Target, a DUF1858 domain-containing protein from Aquificaceae: MAAVMRFSEDMPLTTLLEIAPECEEILMNYGLKKIKEDGVYEIVVPRLTIKGFITLMNLKEEQKEELVSKLEEIYNKKLSGG

Starting nanobody, numbered sequentially from its first residue: QVQLQESGGGLVQAGGSLRLSCAASGSTDSINMMGWYRQAPGKEREFVAGIIRDGRTFYADSVKGRFTISRDNDTVYLQMNSLKPEDTAVYYCAALARLPGGPYDLVSYWGQGTQVTVSS

A model of the two together, with the target as the first chain:
Amino acid sequence: MAAVMRFSEDMPLTTLLEIAPECEEILMNYGLKKIKEDGVYEIVVPRLTIKGFITLMNLKEEQKEELVSKLEEIYNKKLSGG
Amino acid sequence: QVQLQESGGGLVQAGGSLRLSCAASGSTDSINMMGWYRQAPGKEREFVAGIIRDGRTFYADSVKGRFTISRDNDTVYLQMNSLKPEDTAVYYCAALARLPGGPYDLVSYWGQGTQVTVSS
Repeated sequence: MAAVMRFSEDMPLTTLLEIAPECEEILMNYGLKKIKEDGVYEIVVPRLTIKGFITLMNLKEEQKEELVSKLEEIYNKKLSGG
Repeated sequence: QVQLQESGGGLVQAGGSLRLSCAASGSTDSINMMGWYRQAPGKEREFVAGIIRDGRTFYADSVKGRFTISRDNDTVYLQMNSLKPEDTAVYYCAALARLPGGPYDLVSYWGQGTQVTVSS
């Protein structure tokens, strides 16, 4: 059932990463690396959606659009079998 | 540049309560998350609680249900209830902030720390 879920900014990060693990490296480049370096990855990530991550990182509109496009591309490839 | 000033530490009996404050100044619009870490003698510093711009909060398992983080503008508070001797530590305020230049320019700022001592 989760494997047919459409990409959405309301998607939990944990769901995104379960289906499309390659997205983690993208998120690292947009600020998740610092969260991990500060030792709070395991506390923060389970409580965030993609929108929540964008809010946490206070991404500007161009950065938000870039991030979302990259995540969606990877995710959709996983849904199509890849 | 962000400066952080903690206050509210002290000595309290086990079972008691204490409220820490952290006032941020400087480039506070750049702050993405504020929170608290603590360090007990002989131990590594550990995360306690954090709050982000939209009000979402995060807690270490060891303090859930006893501690509450909140924010009023550029000041965050840590309400510490049901204190235990193992909560004894220096508590540090921290801020994760974006620097100008791009999505990869994040920095952490730290306060000087405030001592919390819980007597049994």

The structures and the effects of the mutations described here were all obtained by computation, from scores of the modelled interface, and none was measured by experiment.

### Candidate 1: position 52

The first mutation is isoleucine 52 to alanine, in CDR2 of the starting nanobody. It is strongly favored by the calculation, and this candidate becomes the best design so far. Ile52 packs against the target's Leu56, whereas Ala52 makes only slight contact with it. In CDR3, Arg98 now packs on the target's Lys60, and Tyr104 reaches Gly31 and hydrogen-bonds to the backbone of Met57, while Pro103 loses its packing on Gln63. The new CDR3 contacts may compensate for the smaller side chain, although the contacts alone do not account for so large a gain.

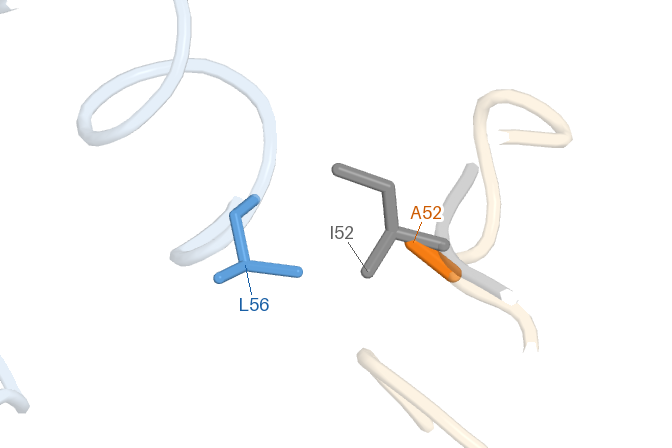
Isoleucine 52 to alanine beside the target's Leu56, with the old side chain in gray, the new one in orange and the target residue in blue. Here and below, any dashes link polar atoms that lie close in one sampled model; the description keeps to bonds found in a majority of the models.

### Candidate 2: position 32

The mutation is asparagine 32 to glycine, in CDR1. Predicted binding is much weaker, and the best design so far is kept. The side chain of Asn32 hydrogen-bonds to the backbone of the target's Leu56 and Met57 and packs on Met57. Gly32 has no side chain to do either and only grazes Leu56. The modelled pose also shifts, and the backbone hydrogen bond from the binder's Thr57 to the target's Arg47 disappears. The loss of the polar asparagine side chain is a likely contributor.

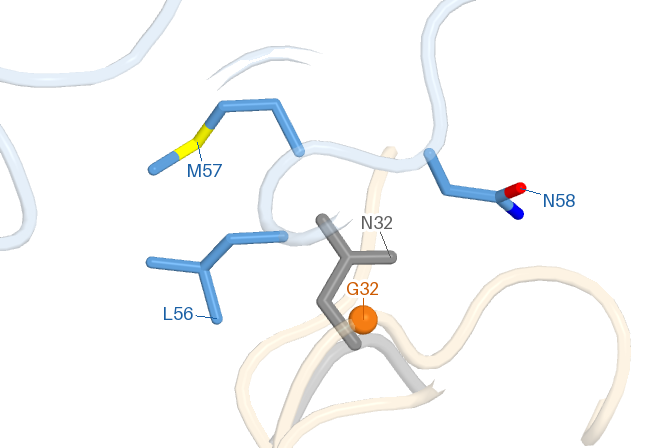
Asparagine 32 to glycine, shown with the target's Leu56, Met57 and Asn58.

### Candidate 3: positions 58, 96 and 108

Three mutations are made together: phenylalanine 58 to aspartate in CDR2, and leucine 96 to threonine and serine 108 to glycine in CDR3. The modelled interface deteriorates severely, and the best design so far stands. In that design Phe58 packs on the target's Val44 and Arg47, Leu96 packs on Lys34, and Ser108 hydrogen-bonds to Asp38. The model of the triple mutant does not settle on a reliable arrangement, so its contacts cannot be compared. Replacing a large aromatic ring beside Val44 with a charged group is probably unfavorable, but the three effects cannot be separated.

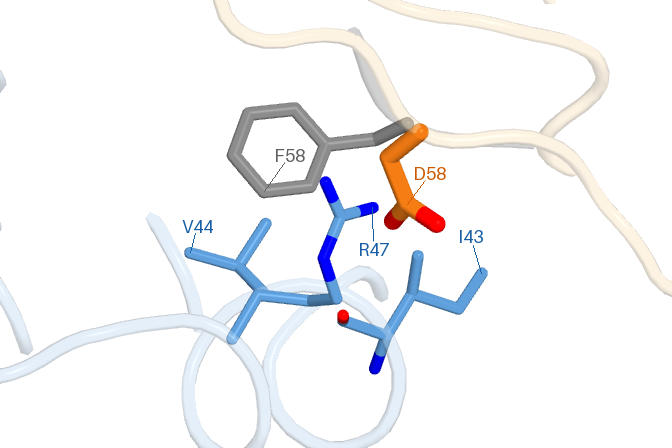
Phenylalanine 58 to aspartate, laid onto the earlier design's pose, with the target's Ile43, Val44 and Arg47.

### Candidate 4: positions 29, 53 and 108

This candidate combines aspartate 29 to tyrosine in CDR1, arginine 53 to glutamine in CDR2 and serine 108 to tryptophan in CDR3. It is far inferior by the score, and the best design so far is unchanged. Before the mutations, Asp29 lightly touches the target's Asn58, Arg53 packs on that same residue, and Ser108 hydrogen-bonds to Asp38. Afterwards no dependable binding pose emerges. Tryptophan is much larger than serine and may crowd its site, but the result belongs to the three mutations jointly.

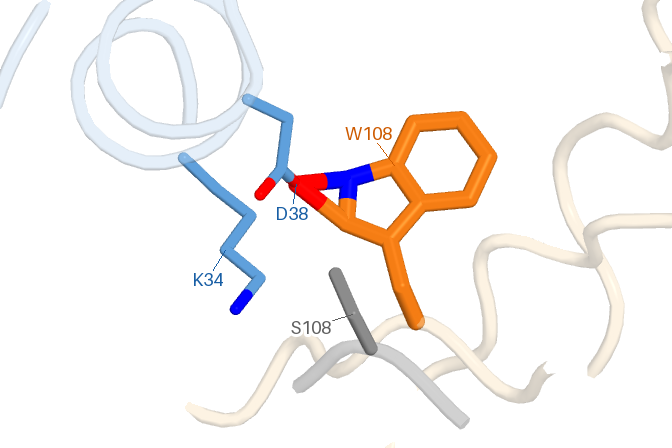
Serine 108 to tryptophan, shown with the target's Lys34 and Asp38.

### Candidate 5: positions 58, 96 and 108

The mutations are phenylalanine 58 to tyrosine, leucine 96 to glutamine and serine 108 to tyrosine. Predicted affinity falls sharply, and the best design so far is retained. The contacts at stake are those of Phe58 with the target's Val44 and Arg47, of Leu96 with Lys34, and of Ser108 with Asp38. The model again gives no trustworthy placement for the new side chains. Tyrosine 58 keeps an aromatic ring, so the change there is modest, while the other two are larger changes in polarity or size. Which of them matters most remains unknown.

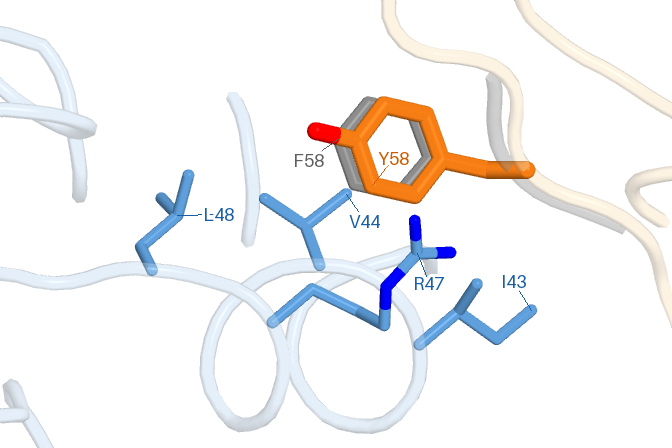
Phenylalanine 58 to tyrosine, laid onto the earlier design's pose, with the target's Ile43, Val44, Arg47 and Leu48.

### Candidate 6: positions 52 and 105

Here alanine 52 returns to isoleucine in CDR2, together with aspartate 105 to glutamate in CDR3. The pair is disfavored by the calculation, and the best design so far keeps Ala52 and Asp105. Ile52 regains its packing on the target's Leu56, Phe58 adds Leu48, and Ser108 hydrogen-bonds to Lys34. Against this, Arg98 no longer packs on Lys60. Residue 105 has no steady target contact in either form. Since more contacts appear than vanish, the contacts do not explain the weaker prediction.

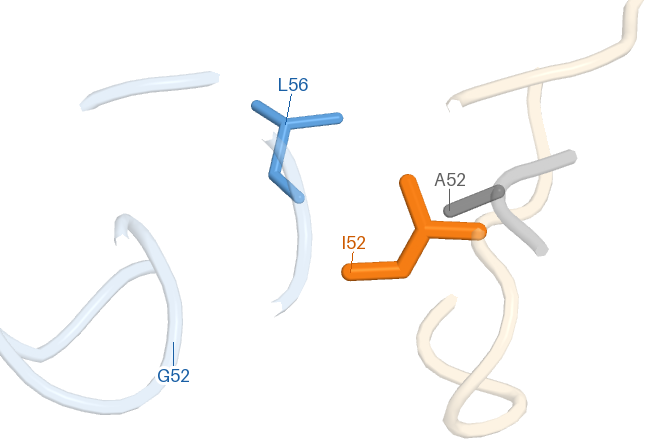
Alanine 52 to isoleucine, shown with the target's Gly52 and Leu56.

### Candidate 7: positions 32 and 56

Asparagine 32 to glycine is tried again, now alongside arginine 56 to threonine in CDR2. Predicted binding is stronger, and both mutations are carried forward in the new best design so far. Gly32 once more gives up the hydrogen bonds to the backbone of the target's Leu56 and Met57. Arg56 only lightly touches Arg47, Leu48 and Gly52, whereas Thr56 packs on Arg47. Asp29 gains a backbone hydrogen bond to Asn58, Phe58 packs on Leu48, and Ser108 hydrogen-bonds to Lys34. Tyr37 loses its hydrogen bond to the backbone of Asp38, and Tyr104 loses its contacts with Gly31 and Met57. Glycine 32 alone was strongly disfavored, so its partner appears to matter; removing one positive charge next to the target's Arg47 may help.

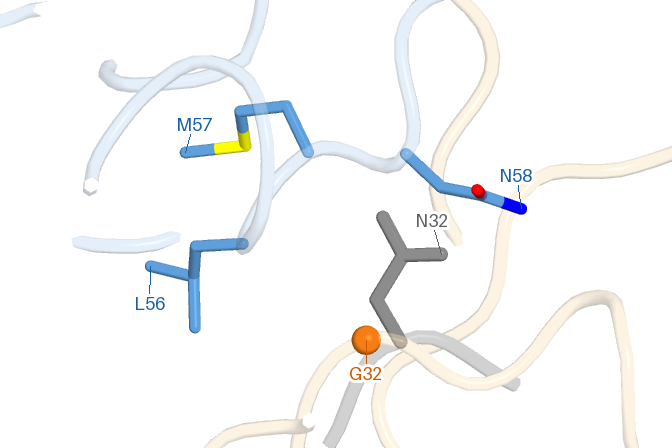
Asparagine 32 to glycine, shown with the target's Leu56, Met57 and Asn58.

### Candidate 8: positions 58 and 103

Phenylalanine 58 to serine is combined with proline 103 to serine in CDR3. The modelled interface deteriorates greatly, so the best design so far is not replaced. Phe58 now packs on four target residues, Ile43, Val44, Arg47 and Leu48, and Pro103 makes a backbone hydrogen bond to Gln63. No reliable pose is found for the double mutant. Serine is too small and polar to cover the nonpolar surface that phenylalanine covers, which may be part of the reason, though the proline change is not isolated from it.

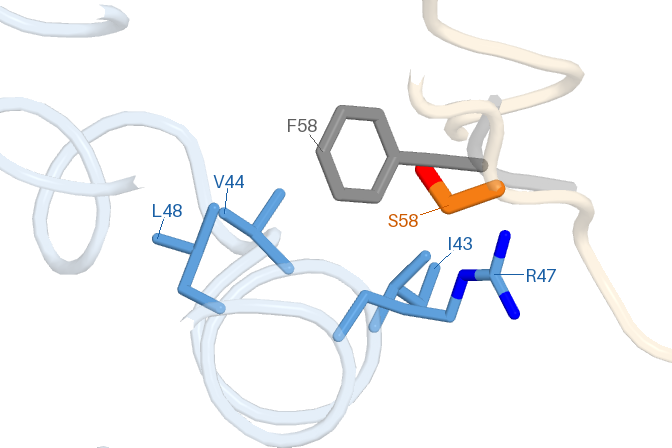
Phenylalanine 58 to serine, laid onto the earlier design's pose, with the target's Ile43, Val44, Arg47 and Leu48.

### Candidate 9: position 98

A single mutation, arginine 98 to glutamine, is made in CDR3. It is strongly disfavored by the calculation, and Arg98 stays. The arginine side chain hydrogen-bonds to the backbone of the target's Tyr30 and Met57. With glutamine, the model loses confidence in how the two proteins fit together. Glutamine is polar but shorter and uncharged, and it probably cannot replace what the longer arginine provides.

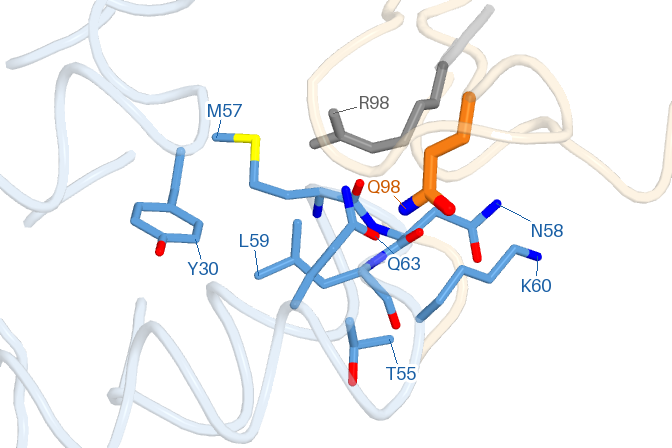
Arginine 98 to glutamine, laid onto the earlier design's pose, with the target's Tyr30, Thr55, Met57, Asn58, Leu59, Lys60 and Gln63.

### Candidate 10: position 58

Phenylalanine 58 to tryptophan is the only mutation. This candidate is inferior by the score, and the best design so far keeps Phe58. Trp58 holds every contact of the phenylalanine, with the target's Ile43, Val44, Arg47 and Leu48, then adds packing on Leu56 and a hydrogen bond to the backbone of Val44. The contact list therefore does not explain the result. The larger ring system may fit at some cost that the contacts do not show.

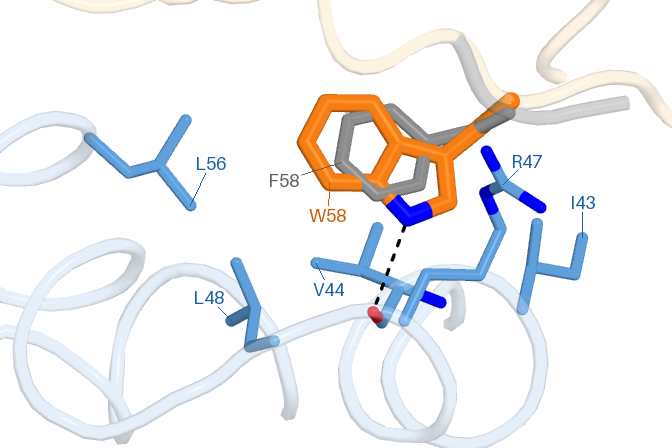
Phenylalanine 58 to tryptophan, shown with the target's Ile43, Val44, Arg47, Leu48 and Leu56.

### Candidate 11: positions 98 and 103

The two mutations, both in CDR3, are arginine 98 to leucine and proline 103 to threonine. Predicted affinity drops by a large margin, and neither is kept. In the best design so far, Arg98 hydrogen-bonds to the backbone of the target's Tyr30 and Met57, and Pro103 makes its backbone hydrogen bond to Gln63. The variant has no dependable pose. Leucine cannot form side-chain hydrogen bonds, a plausible cause, but the threonine may contribute as well.

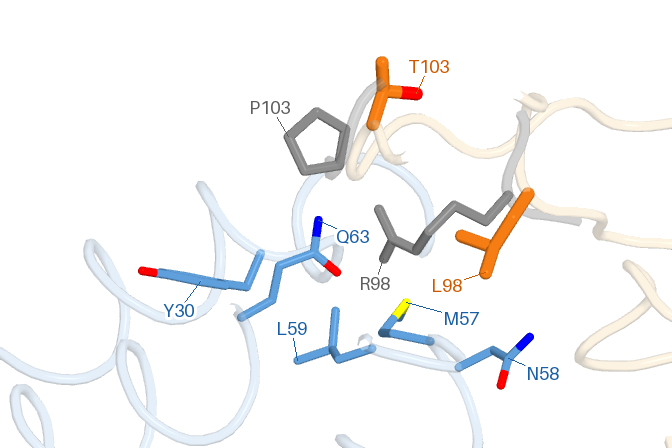
Arginine 98 to leucine and proline 103 to threonine, shown with the target's Tyr30, Met57, Asn58, Leu59 and Gln63.

### Candidate 12: position 106

Leucine 106 to histidine is tested alone in CDR3. Predicted binding is far weaker, and the best design so far retains the leucine. Leu106 packs on the target's Gly31, Lys34 and Met57. His106 has no lasting contact with the target, and the neighboring Ser108 loses its hydrogen bond to Lys34. Histidine is more polar than leucine and is probably a poorer partner for Met57.

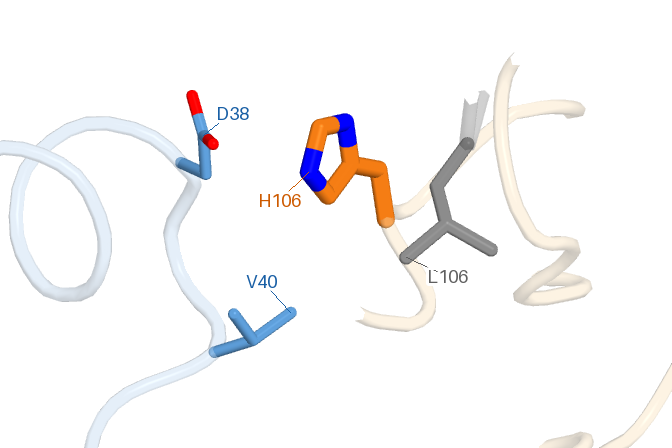
Leucine 106 to histidine, with the old binder laid onto the new pose, beside the target's Asp38 and Val40.

### Candidate 13: positions 53, 98 and 106

Three conservative mutations come together: arginine 53 to lysine, arginine 98 to lysine and leucine 106 to isoleucine. The combination is much inferior by the score, and the best design so far is unaltered. There, Arg53 packs on the target's Thr55, Arg98 hydrogen-bonds to the backbone of Tyr30 and Met57, and Leu106 packs on Gly31, Lys34 and Met57. The model finds no firm pose for the variant. Both lysines preserve positive charge and isoleucine stays nonpolar, so broad chemical similarity is evidently not enough here. The responsible mutation cannot be identified.

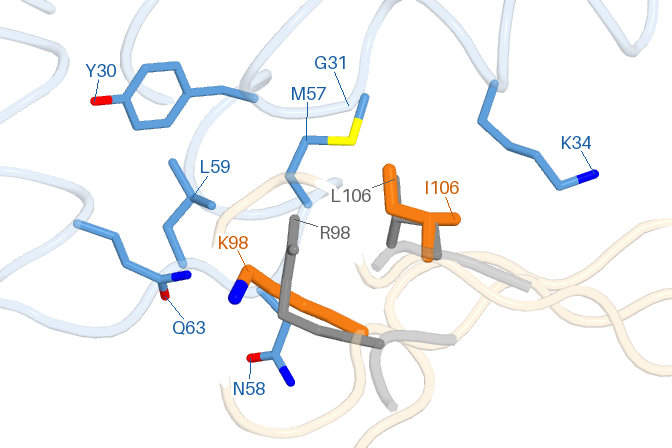
Arginine 98 to lysine and leucine 106 to isoleucine, laid onto the earlier design's pose, with the target's Tyr30, Gly31, Lys34, Met57, Asn58, Leu59 and Gln63.

### Candidate 14: positions 52, 99 and 105

Alanine 52 to isoleucine is combined with two CDR3 mutations, leucine 99 to valine and aspartate 105 to glutamate. The modelled interface improves, and all three enter the new best design so far. Ala52 scarcely meets the target's Leu56, while Ile52 packs on Gly52, Thr55 and Leu56. Tyr104 also gains packing on Gln63. Residues 99 and 105 have no steady target contact before or after. The larger nonpolar side chain at 52 probably helps in this setting. Isoleucine 52 with glutamate 105 was disfavored earlier, but residues 32 and 56 have changed since and valine 99 is new, so the reversal cannot be assigned to one cause.

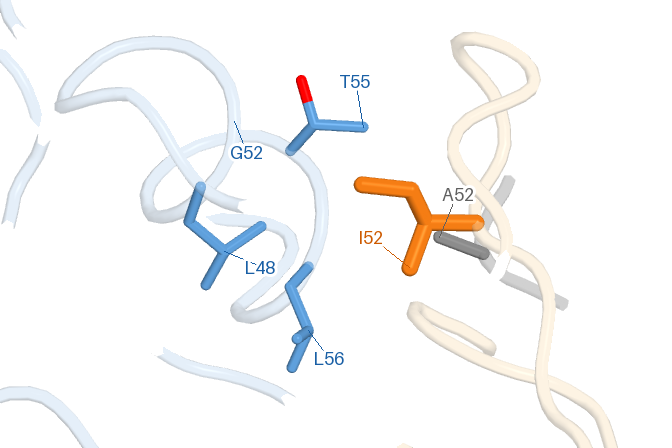
Alanine 52 to isoleucine, shown with the target's Leu48, Gly52, Thr55 and Leu56.

### Candidate 15: position 103

Proline 103 to valine is made alone. Predicted affinity is essentially unchanged, and the best design so far keeps its proline. Pro103 has only a faint contact with the target's Gln63, and Val103 has no steady one. With so little contact to lose, a neutral result is unsurprising.

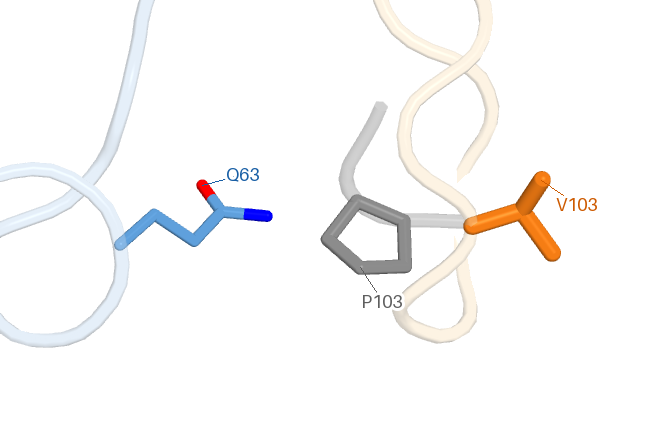
Proline 103 to valine, shown with the target's Gln63.

### Candidate 16: positions 30, 98 and 106

The mutations are serine 30 to threonine in CDR1, and arginine 98 to tyrosine and leucine 106 to aspartate in CDR3. Together they are disfavored by the calculation, and none is adopted. Residue 30 keeps its backbone hydrogen bond to the target's Asn58. Arg98 hydrogen-bonds to the backbone of Asn58 despite lying close to the like-charged Lys60; Tyr98 packs on both. Asp106 keeps Lys34 but loses Gly31 and Met57. Elsewhere, Ile31 gains a backbone hydrogen bond to Asn58, Leu96 packs on Met57 and Tyr104 packs on Gly31, but Tyr104 loses its hydrogen bond to Glu66. Aspartate suits the charge of Lys34 but not the nonpolar Met57, which may contribute to the combined result.

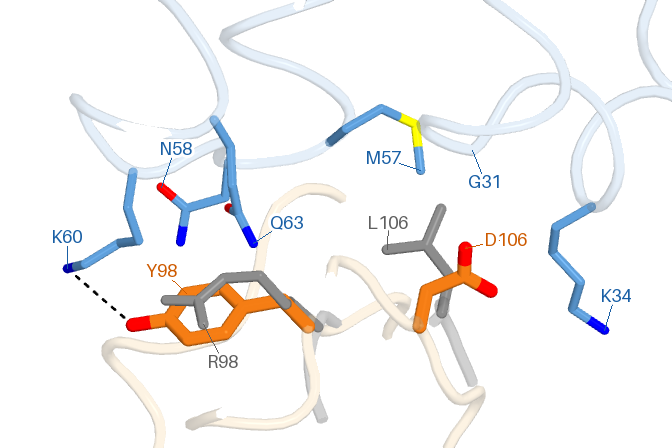
Arginine 98 to tyrosine and leucine 106 to aspartate, shown with the target's Gly31, Lys34, Met57, Asn58, Lys60 and Gln63.

### Candidate 17: positions 58 and 103

Phenylalanine 58 to tryptophan appears again, this time with proline 103 to alanine. The pair is inferior by the score, leaving the best design so far in place. Trp58 matches the phenylalanine's packing on the target's Ile43, Val44, Arg47 and Leu48 and adds a hydrogen bond to the backbone of Val44. Ala103, like Pro103, barely meets Gln63. The contacts offer no explanation; the extra bulk of tryptophan may again carry a cost, but the pair does not isolate it.

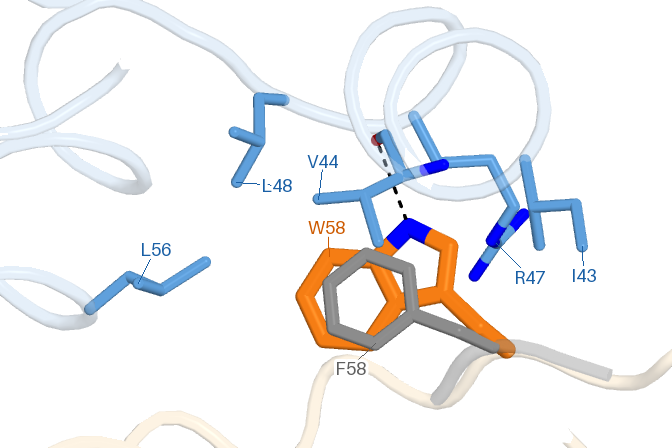
Phenylalanine 58 to tryptophan, shown with the target's Ile43, Val44, Arg47, Leu48 and Leu56.

### Candidate 18: position 52

Isoleucine 52 to phenylalanine is a single mutation in CDR2. Predicted binding is much weaker, and Ile52 remains. The isoleucine packs on the target's Gly52, Thr55 and Leu56, whereas the phenylalanine variant yields no reliable pose. Both residues are nonpolar, so the larger size of the aromatic ring is the likelier difficulty.

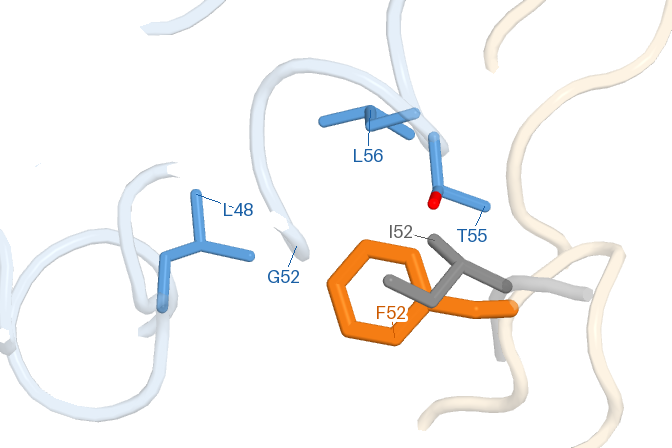
Isoleucine 52 to phenylalanine, shown with the target's Leu48, Gly52, Thr55 and Leu56.

### The overall best design

Candidate 14 is the overall best, and its predicted binding is far stronger than that of the starting nanobody. It differs from the start by glycine 32, threonine 56, valine 99 and glutamate 105, with isoleucine 52 restored.

Final design: QVQLQESGGGLVQAGGSLRLSCAASGSTDSIGMMGWYRQAPGKEREFVAGIIRDGTTFYADSVKGRFTISRDNDTVYLQMNSLKPEDTAVYYCAALARVPGGPYELVSYWGQGTQVTVSS

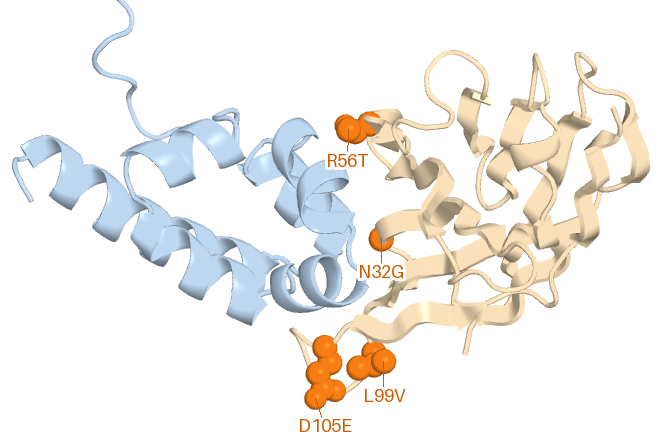
The whole final complex, with the target in pale blue, the binder in pale orange and the side chains that differ from the start as orange spheres.

### What this target wants from a binder

The predictions favor a nonpolar CDR2 surface against the target's helices. Position 58 calls for phenylalanine, which covers Ile43, Val44, Arg47 and Leu48. Tryptophan is disfavored there even alone, and aspartate, serine and tyrosine fail in combinations that leave their own effects uncertain. Position 52 favors isoleucine against Gly52, Thr55 and Leu56 in the final setting; alanine was better in the starting design, and phenylalanine is best avoided.

In CDR3, position 98 favors arginine, whose side chain hydrogen-bonds to the target's backbone. Glutamine alone is strongly disfavored, and leucine, lysine and tyrosine do poorly in company. Position 106 favors leucine, packed on Gly31, Lys34 and Met57; histidine alone is strongly disfavored, and combinations with isoleucine or aspartate also lose. Leu96 and Ser108, both near Lys34, are best kept, though they were changed only in groups.

Glycine 32 is favored only alongside threonine 56, so the two are best treated as a pair. Position 103 tolerates valine and offers little to gain. The benefit of valine 99 and glutamate 105 is unproven individually, since neither touches the target steadily. Above all, the predictions favor judging a mutation in its current background, and not by its number of contacts alone.